User: This 64-residue minibinder is designed against a C_GCAxxG_C_C family protein from a Candidatus Fermentithermobacillaceae bacterium. How does it sit?

Starting binder: NNYFAQQKTVPALARAVFEFLKKEGFLKPEDVQDAIEFLVFAGILPDEDENELRERLLEFVANS

Target: MTAMDNTDPIDDLLARAHEIRGKGFNCAETVLWALGEYWNMGVQVSYGTGLGGGVARLGETCGALTGAILALGARVGRTDPGDNEKKVLCYRLGQGVAREFREAMGTTQCKDIIGLVPAGEGIQARWTQAYRTGGCGKAIEVAIRAGIRAAGE

The predicted pose of the binder on its target:
Amino acid sequence: MTAMDNTDPIDDLLARAHEIRGKGFNCAETVLWALGEYWNMGVQVSYGTGLGGGVARLGETCGALTGAILALGARVGRTDPGDNEKKVLCYRLGQGVAREFREAMGTTQCKDIIGLVPAGEGIQARWTQAYRTGGCGKAIEVAIRAGIRAAGE
Amino acid sequence: NNYFAQQKTVPALARAVFEFLKKEGFLKPEDVQDAIEFLVFAGILPDEDENELRERLLEFVANS
Repeated sequence: MTAMDNTDPIDDLLARAHEIRGKGFNCAETVLWALGEYWNMGVQVSYGTGLGGGVARLGETCGALTGAILALGARVGRTDPGDNEKKVLCYRLGQGVAREFREAMGTTQCKDIIGLVPAGEGIQARWTQAYRTGGCGKAIEVAIRAGIRAAGE
Repeated sequence: NNYFAQQKTVPALARAVFEFLKKEGFLKPEDVQDAIEFLVFAGILPDEDENELRERLLEFVANS
């Protein structure tokens, strides 16, 4: 069985992320979980629950992006308010993730990624259009890759 | 005017959403989760019905 042996570790991680997404996790929980797995750290996905739907379902910053930022904090964040070096590091890495996410997705906003429009008009067509451009699945993959790249040596 | 919003029960909504997903070729479990989150965000599906809709859609997808 050779097909199982040569998967890129990141491609395997992305497949596993989609699998747990299919169990019902939101984008923030999914990305936080995936980066926790990649860095072998015990994250609690519950810290991402409220970031789903673009910050508590407000359609604002995508949960995939904020989940990646949370995971970076778990990896290199500070626990001492005097540690300005870790604060600045987290800002720098987070800016890199956000820039990469925006370049790939064209937006950071959940409402744009899912194609949300005023109720009642062409909702299925707009959802199909947004989903055809990749939607939440693409956002999850982009955020995971950007998080890994931002934290890479 | 919204076809999904016209469905009066979770089983009816599940059939309608599955027919849409099947027509569009979105037959993976993560596609089901994406559809559910869209329906909740659009105000069509109440939060308390998410689990029932997910289970029904996953069963349809597994059997297709």

Expert: Its second helix lies along the target. Binder D34 and E37 form salt bridges with target R21, binder F38 rests on target I123 and W127, and binder F41 lies among target residues including R57, I114 and L116. All structures and outcomes here are computed predictions, not measurements. Each step mutates the baseline, the best binder so far.

User: Binder E30 touches target H18 and R21, while binder Q33 hydrogen-bonds to the target's G24 backbone. Should we expect E30F+Q33T to improve the binder?

Expert: Yes, improvement is expected, and this becomes the baseline. F30 keeps the same neighbours, and T33 hydrogen-bonds to the target's R21 backbone instead. An aromatic ring may pack better against histidine and arginine, but neither mutation can be credited alone.

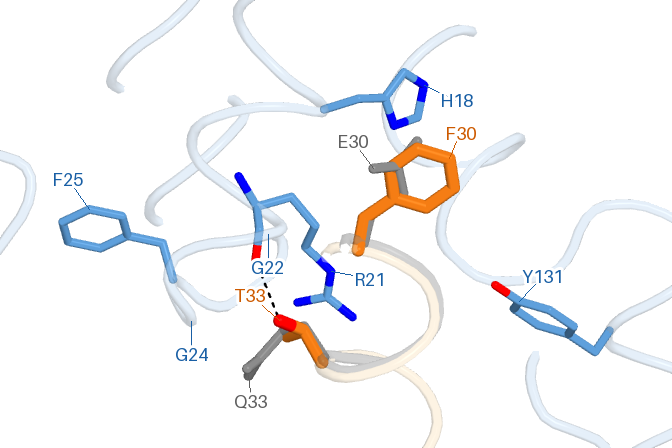
E30F+Q33T, with old side chains gray, new ones orange and target residues, including H18, R21 and G24, blue. Here and below, any dashes link polar atoms that lie close in one sampled model; the text goes by what most predictions agree on, which may be fewer bonds.

User: Binder V17, in the first helix, has no consistent target contact. Does V17A disrupt association?

Expert: No, predicted association is unaffected, and the baseline stays. Alanine also lacks a steady partner, so trimming here probably removes little of use.

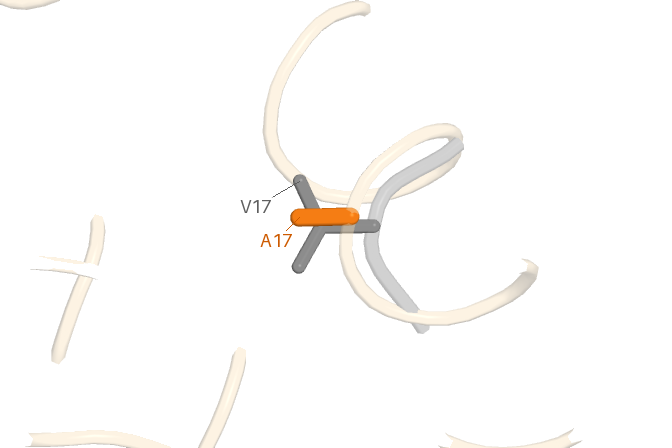
V17A, with no target residue close enough to draw.

User: Binder N1, in the opening loop, grazes target Q124. Could N1Q cost some grip?

Expert: No, the modelled grip stays as before, so N1 remains. The longer amide finds no lasting contact, perhaps because the chain end is mobile.

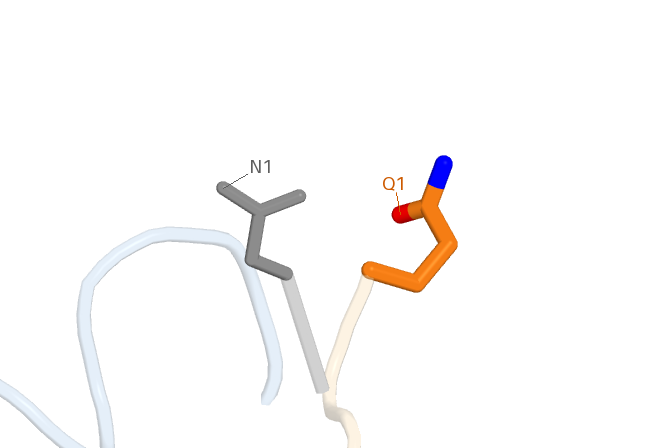
N1Q, with no target residue near enough to show.

User: Binder R54, in the third helix, hydrogen-bonds to the target's G22 backbone. Is R54V good or bad for binding?

Expert: Very bad, by prediction, and it is discarded. The variant cannot be placed reliably on the target. Valine has neither arginine's reach nor its hydrogen-bond donors, which may explain the loss.

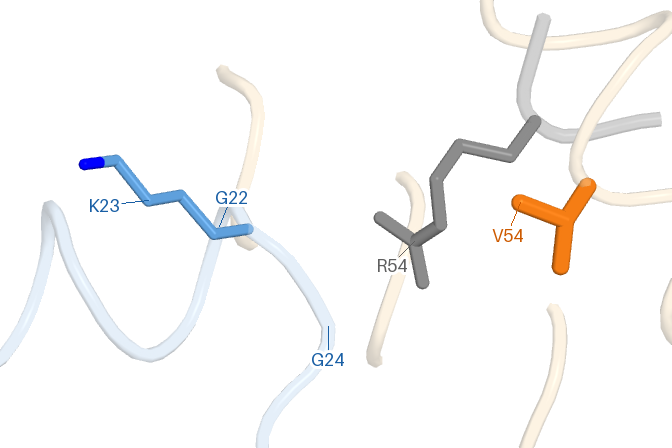
R54V beside target G22, K23 and G24.

User: Binder F4, in the opening loop, leans on target Q124. How does F4Y bind compared with the baseline?

Expert: It is predicted to bind about as well, so F4 stays. Tyrosine also reaches target I123 and W127, while hydrogen bonds to target Y131 shift or disappear. These changes may offset each other.

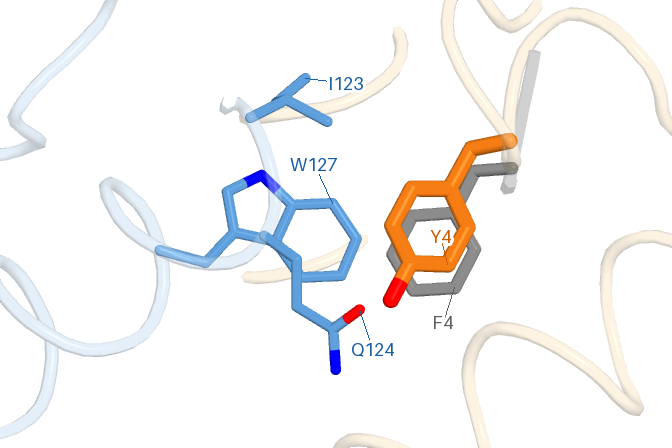
F4Y with target I123, Q124 and W127.

User: At that same contact with target Q124, tell me plainly whether F4I helps or harms.

Expert: Neither, really, in the predictions, and the baseline holds. Isoleucine touches target Q124 and W127, suggesting that this position can do without an aromatic ring.

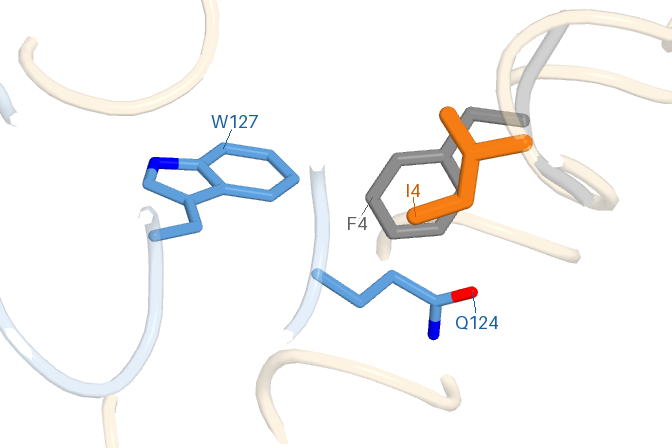
F4I with target Q124 and W127.

User: Binder Y3 brushes target Q124, and binder loop residue F26 rests on target Y131. Should we expect a gain from Y3R+F26I?

Expert: No, expect a decline, so both are dropped. Each keeps its partner, though binder D34 loses its hydrogen bond to target Y131. Isoleucine may cover that ring less well, but the added charge could also matter.

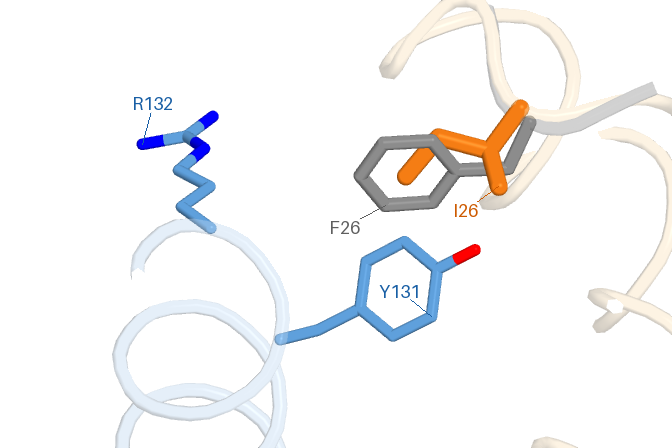
F26I near target Y131 and R132.

User: Binder P29 touches target G22, while binder D34 pairs with target R21 and hydrogen-bonds to target Y131. Does P29L+D34E disrupt association?

Expert: Yes, predicted association weakens, and the baseline stands. L29 still touches target G22. E34 lies against target Y131 and C136 but loses the salt bridge and hydrogen bond. The longer acid may overshoot its partners, although replacing proline could contribute.

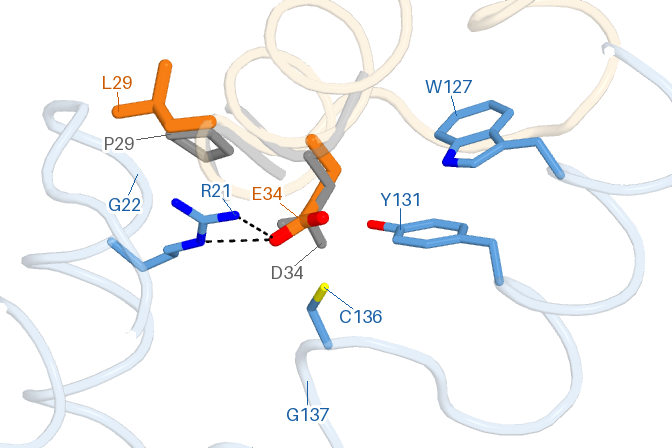
P29L+D34E among target residues including R21, G22, Y131 and C136.

User: Binder F20, in the first helix, contacts target W127 and T128; binder F38 contacts target I123 and W127. Could F20G+F38M cost some grip?

Expert: Yes, the modelled grip loosens greatly, and the pair is rejected. No dependable binding arrangement emerges. Removing both rings probably uncovers target W127, and glycine may also destabilize the helix.

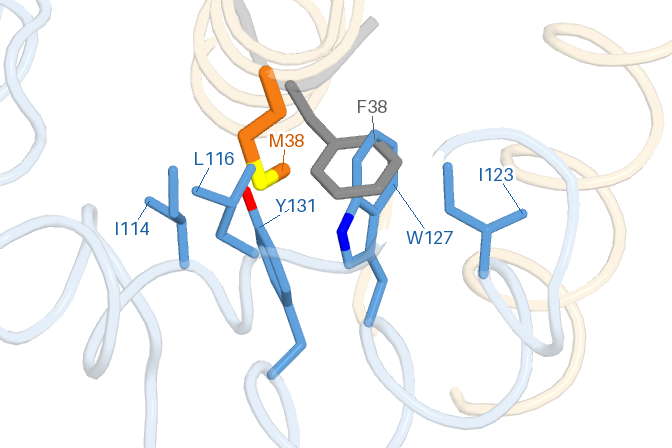
F38M with target L116, I123, W127 and their neighbours.

User: Binder E24, in the first helix, forms a salt bridge with target R132. Good or bad for binding: E24T?

Expert: Neither, as computed, so E24 stays. Threonine loses the bridge and only skims target T128. The charge pair may be worth little because water competes for both partners.

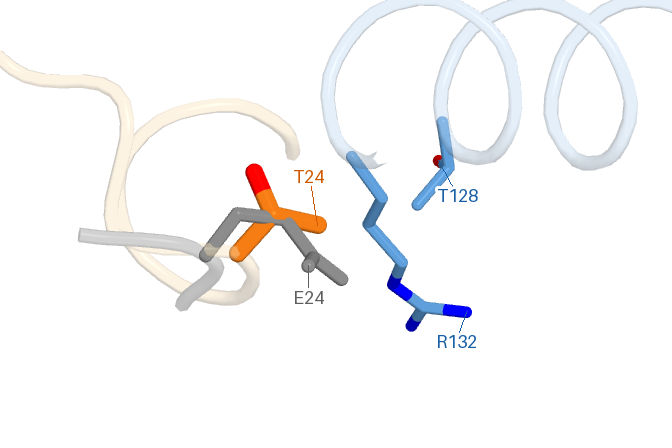
E24T beside target T128 and R132.

User: Binder E37 pairs with target R21, and binder R54 bonds to the target's G22 backbone. Describe how E37D+R54Y binds relative to the baseline.

Expert: Far more weakly, the predictions say, so it is set aside. Its position on the target is uncertain. Aspartate may fall short of the salt bridge, and tyrosine may be unable to replace arginine's backbone contact.

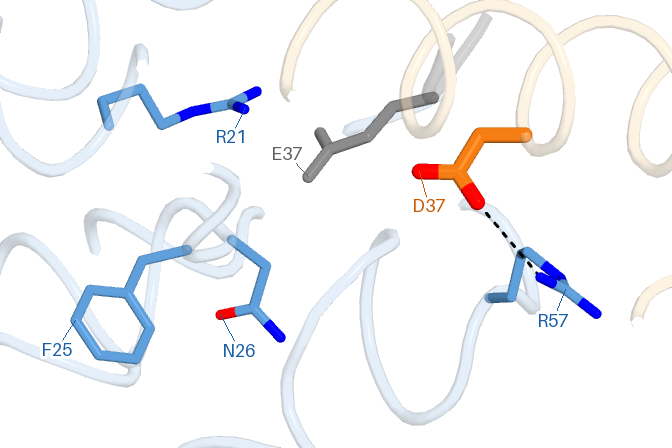
E37D with target R21, F25, N26 and R57.

User: Binder F41 nestles among target G53, R57, G59, C110, I114 and L116. Does F41V help or harm?

Expert: It harms predicted binding, and F41 is retained. Valine keeps target G53, R57 and I114 but loses the rest. This largely nonpolar pocket seems to need a bigger side chain to fill it.

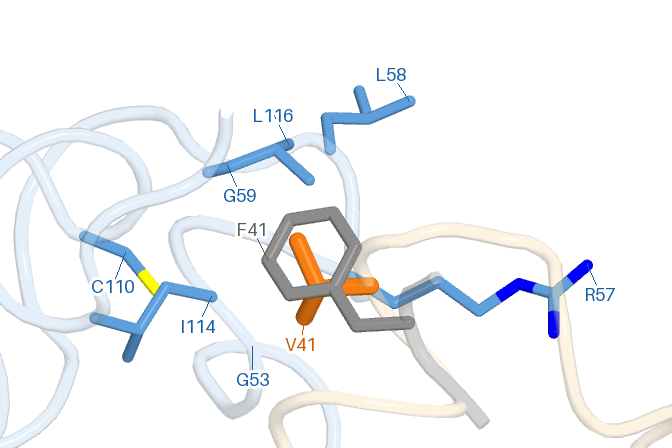
F41V amid target residues including G53, R57, C110, I114 and L116.

User: Binder F26 and D31 both touch target Y131, with D31 hydrogen-bonding to it. Would we expect F26W+D31S to improve things?

Expert: No, expect no meaningful change, and the baseline stays. W26 spreads across target T128, Y131 and R132, while S31 keeps the hydrogen bond but loses the packing. A gain and a loss might be cancelling.

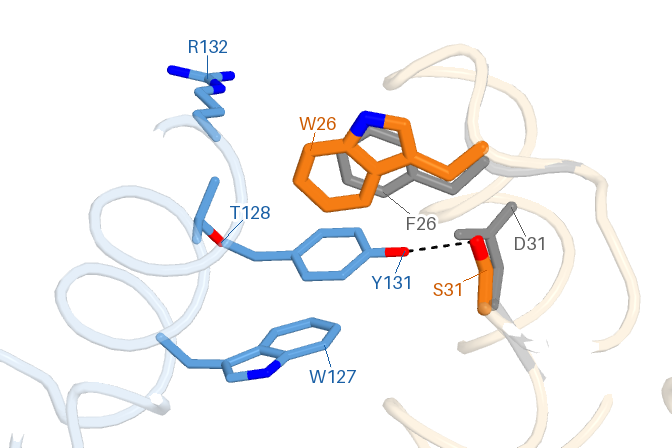
F26W+D31S with target W127, T128, Y131 and R132.

User: Binder F38 sits against target I123 and W127. Does F38K disrupt association?

Expert: No, modelled association is essentially unaffected, and F38 remains. Lysine lies along target L116, W127 and Y131. Its hydrocarbon stem may substitute for the ring, and aromatic neighbours can accommodate a positive charge.

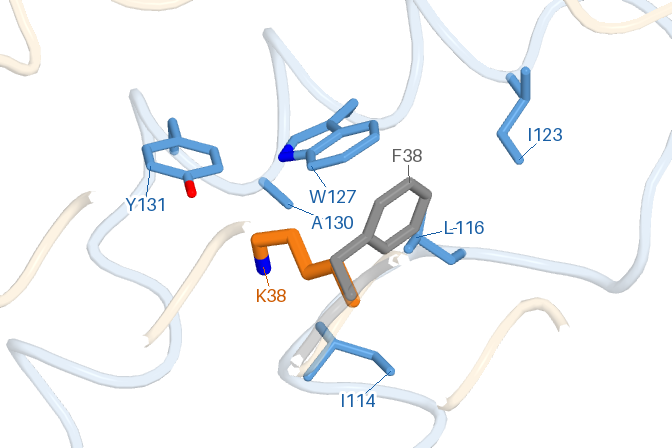
F38K among target residues including L116, I123, W127 and Y131.

User: Binder Y3 makes only glancing contact with target Q124. Could Y3A loosen the grip?

Expert: No, the predicted grip tightens, and Y3A joins the baseline. The binder's backbone at A3 now hydrogen-bonds to target Q124. Shedding a bulky, little-used ring may let the loop approach more closely.

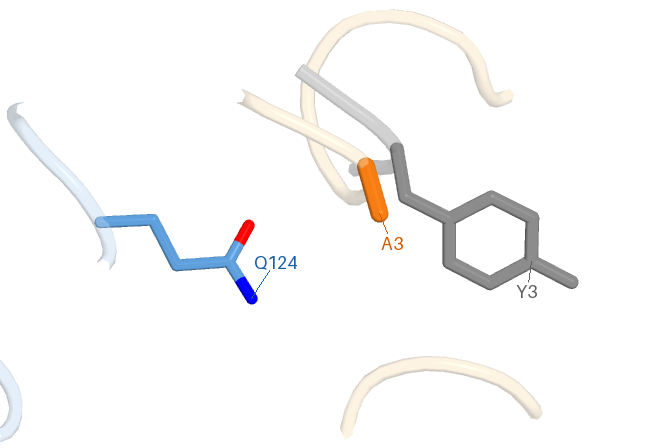
Y3A beside target Q124.

User: Binder P29 meets target G22, and binder R54 now just brushes target G22, K23 and G24. Is P29S+R54A good or bad?

Expert: Bad, with a large predicted loss, so neither is kept. Neither new residue holds a target contact. Such light contacts hardly explain the size of the drop; arginine's charge or proline's rigidity may also support the binder's shape.

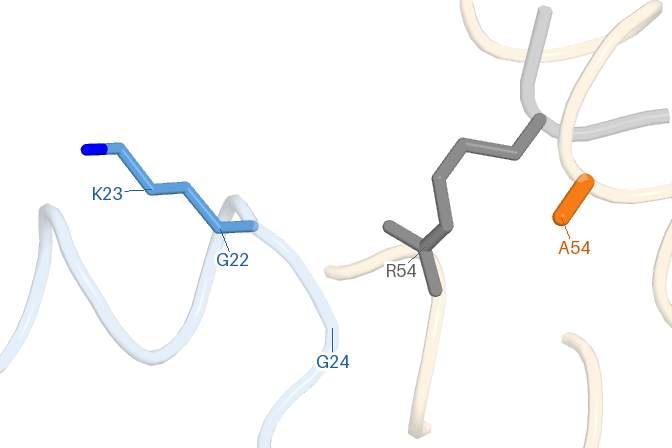
R54A near target G22, K23 and G24.

User: Binder N1 now has no regular partner, and binder F26 rests on target Y131. How does N1H+F26W compare with the baseline?

Expert: It is predicted to bind more tightly, and both mutations are carried forward. H1 remains unengaged, while W26 spans target W127, T128, Y131 and R132. The broader ring is a plausible cause, but it is never tested alone, and alongside D31S it brings no gain.

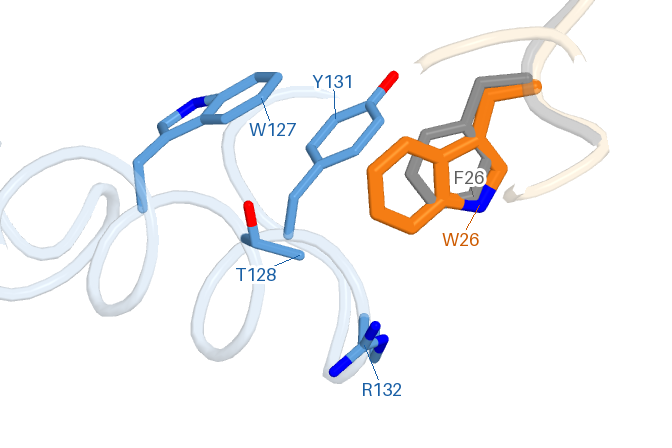
F26W with target W127, T128, Y131 and R132.

User: Binder P29 touches target G22, and binder E37 bridges to target R21. Plainly, does P29S+E37R help or harm?

Expert: It harms predicted binding severely, and the baseline holds. The complex is too uncertain to read contacts from. Reversing the charge probably repels target R21, though P29S may share responsibility.

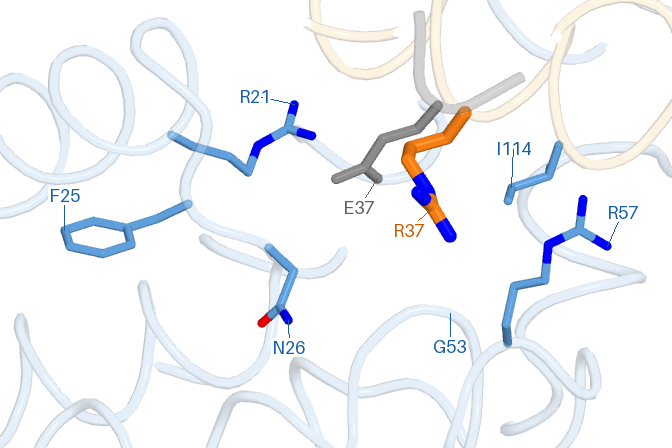
E37R among target residues including R21, N26 and R57.

User: Binder F20 lies on target W127 and T128, while binder R54 skims target G22 through G24. Should we expect improvement from F20P+R54K?

Expert: No, expect a steep decline, so the pair is dropped. The variant has no trustworthy placement. Proline probably distorts the first helix while removing an aromatic contact, so whether lysine can replace arginine remains open.

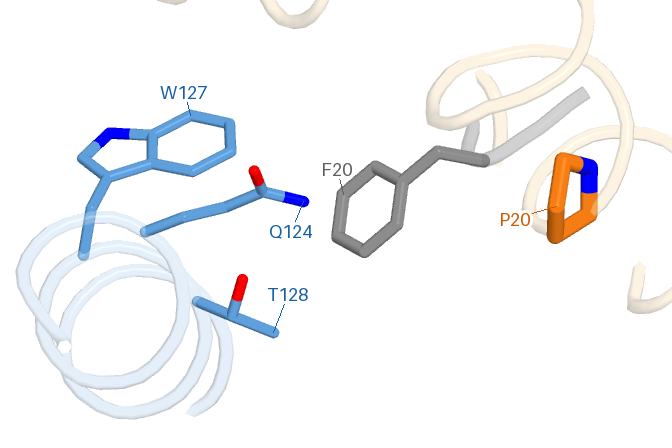
F20P, laid onto the earlier design's pose, with target Q124, W127 and T128.

User: Which design comes out best overall?

Expert: The one carrying N1H+Y3A+F26W+E30F+Q33T. It is predicted to be far better than the start, with a confidently modelled interface.

Final binder: HNAFAQQKTVPALARAVFEFLKKEGWLKPFDVTDAIEFLVFAGILPDEDENELRERLLEFVANS

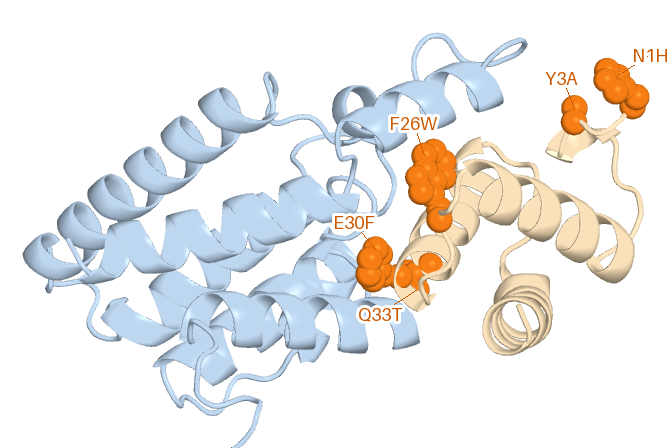
The final complex, with the target pale blue, the binder pale orange and side chains that differ from the start as orange spheres.

User: What does this target want from a binder?

Expert: The predictions favor large nonpolar side chains in two areas: binder F41 in the pocket by target I114 and L116, and binder F20 and W26 along the target helix bearing W127 and Y131. Of these, only F41 is tested alone.

Around target R21, they favor the binder's acids D34 and E37, with aromatic F30 and hydrogen-bonding T33 alongside. Binder R54 is worth keeping near the target's G22 backbone, since every variant replacing it fares far worse. A small residue suits binder position 3, whereas positions 4, 17, 24 and 38 tolerate the single substitutions tried.

The predictions argue against shrinking binder F41 or removing binder R54. With less certainty, because the mutations come in pairs, they also disfavor resizing those acids, reversing the charge at binder position 37, replacing binder P29, and putting glycine or proline at binder position 20.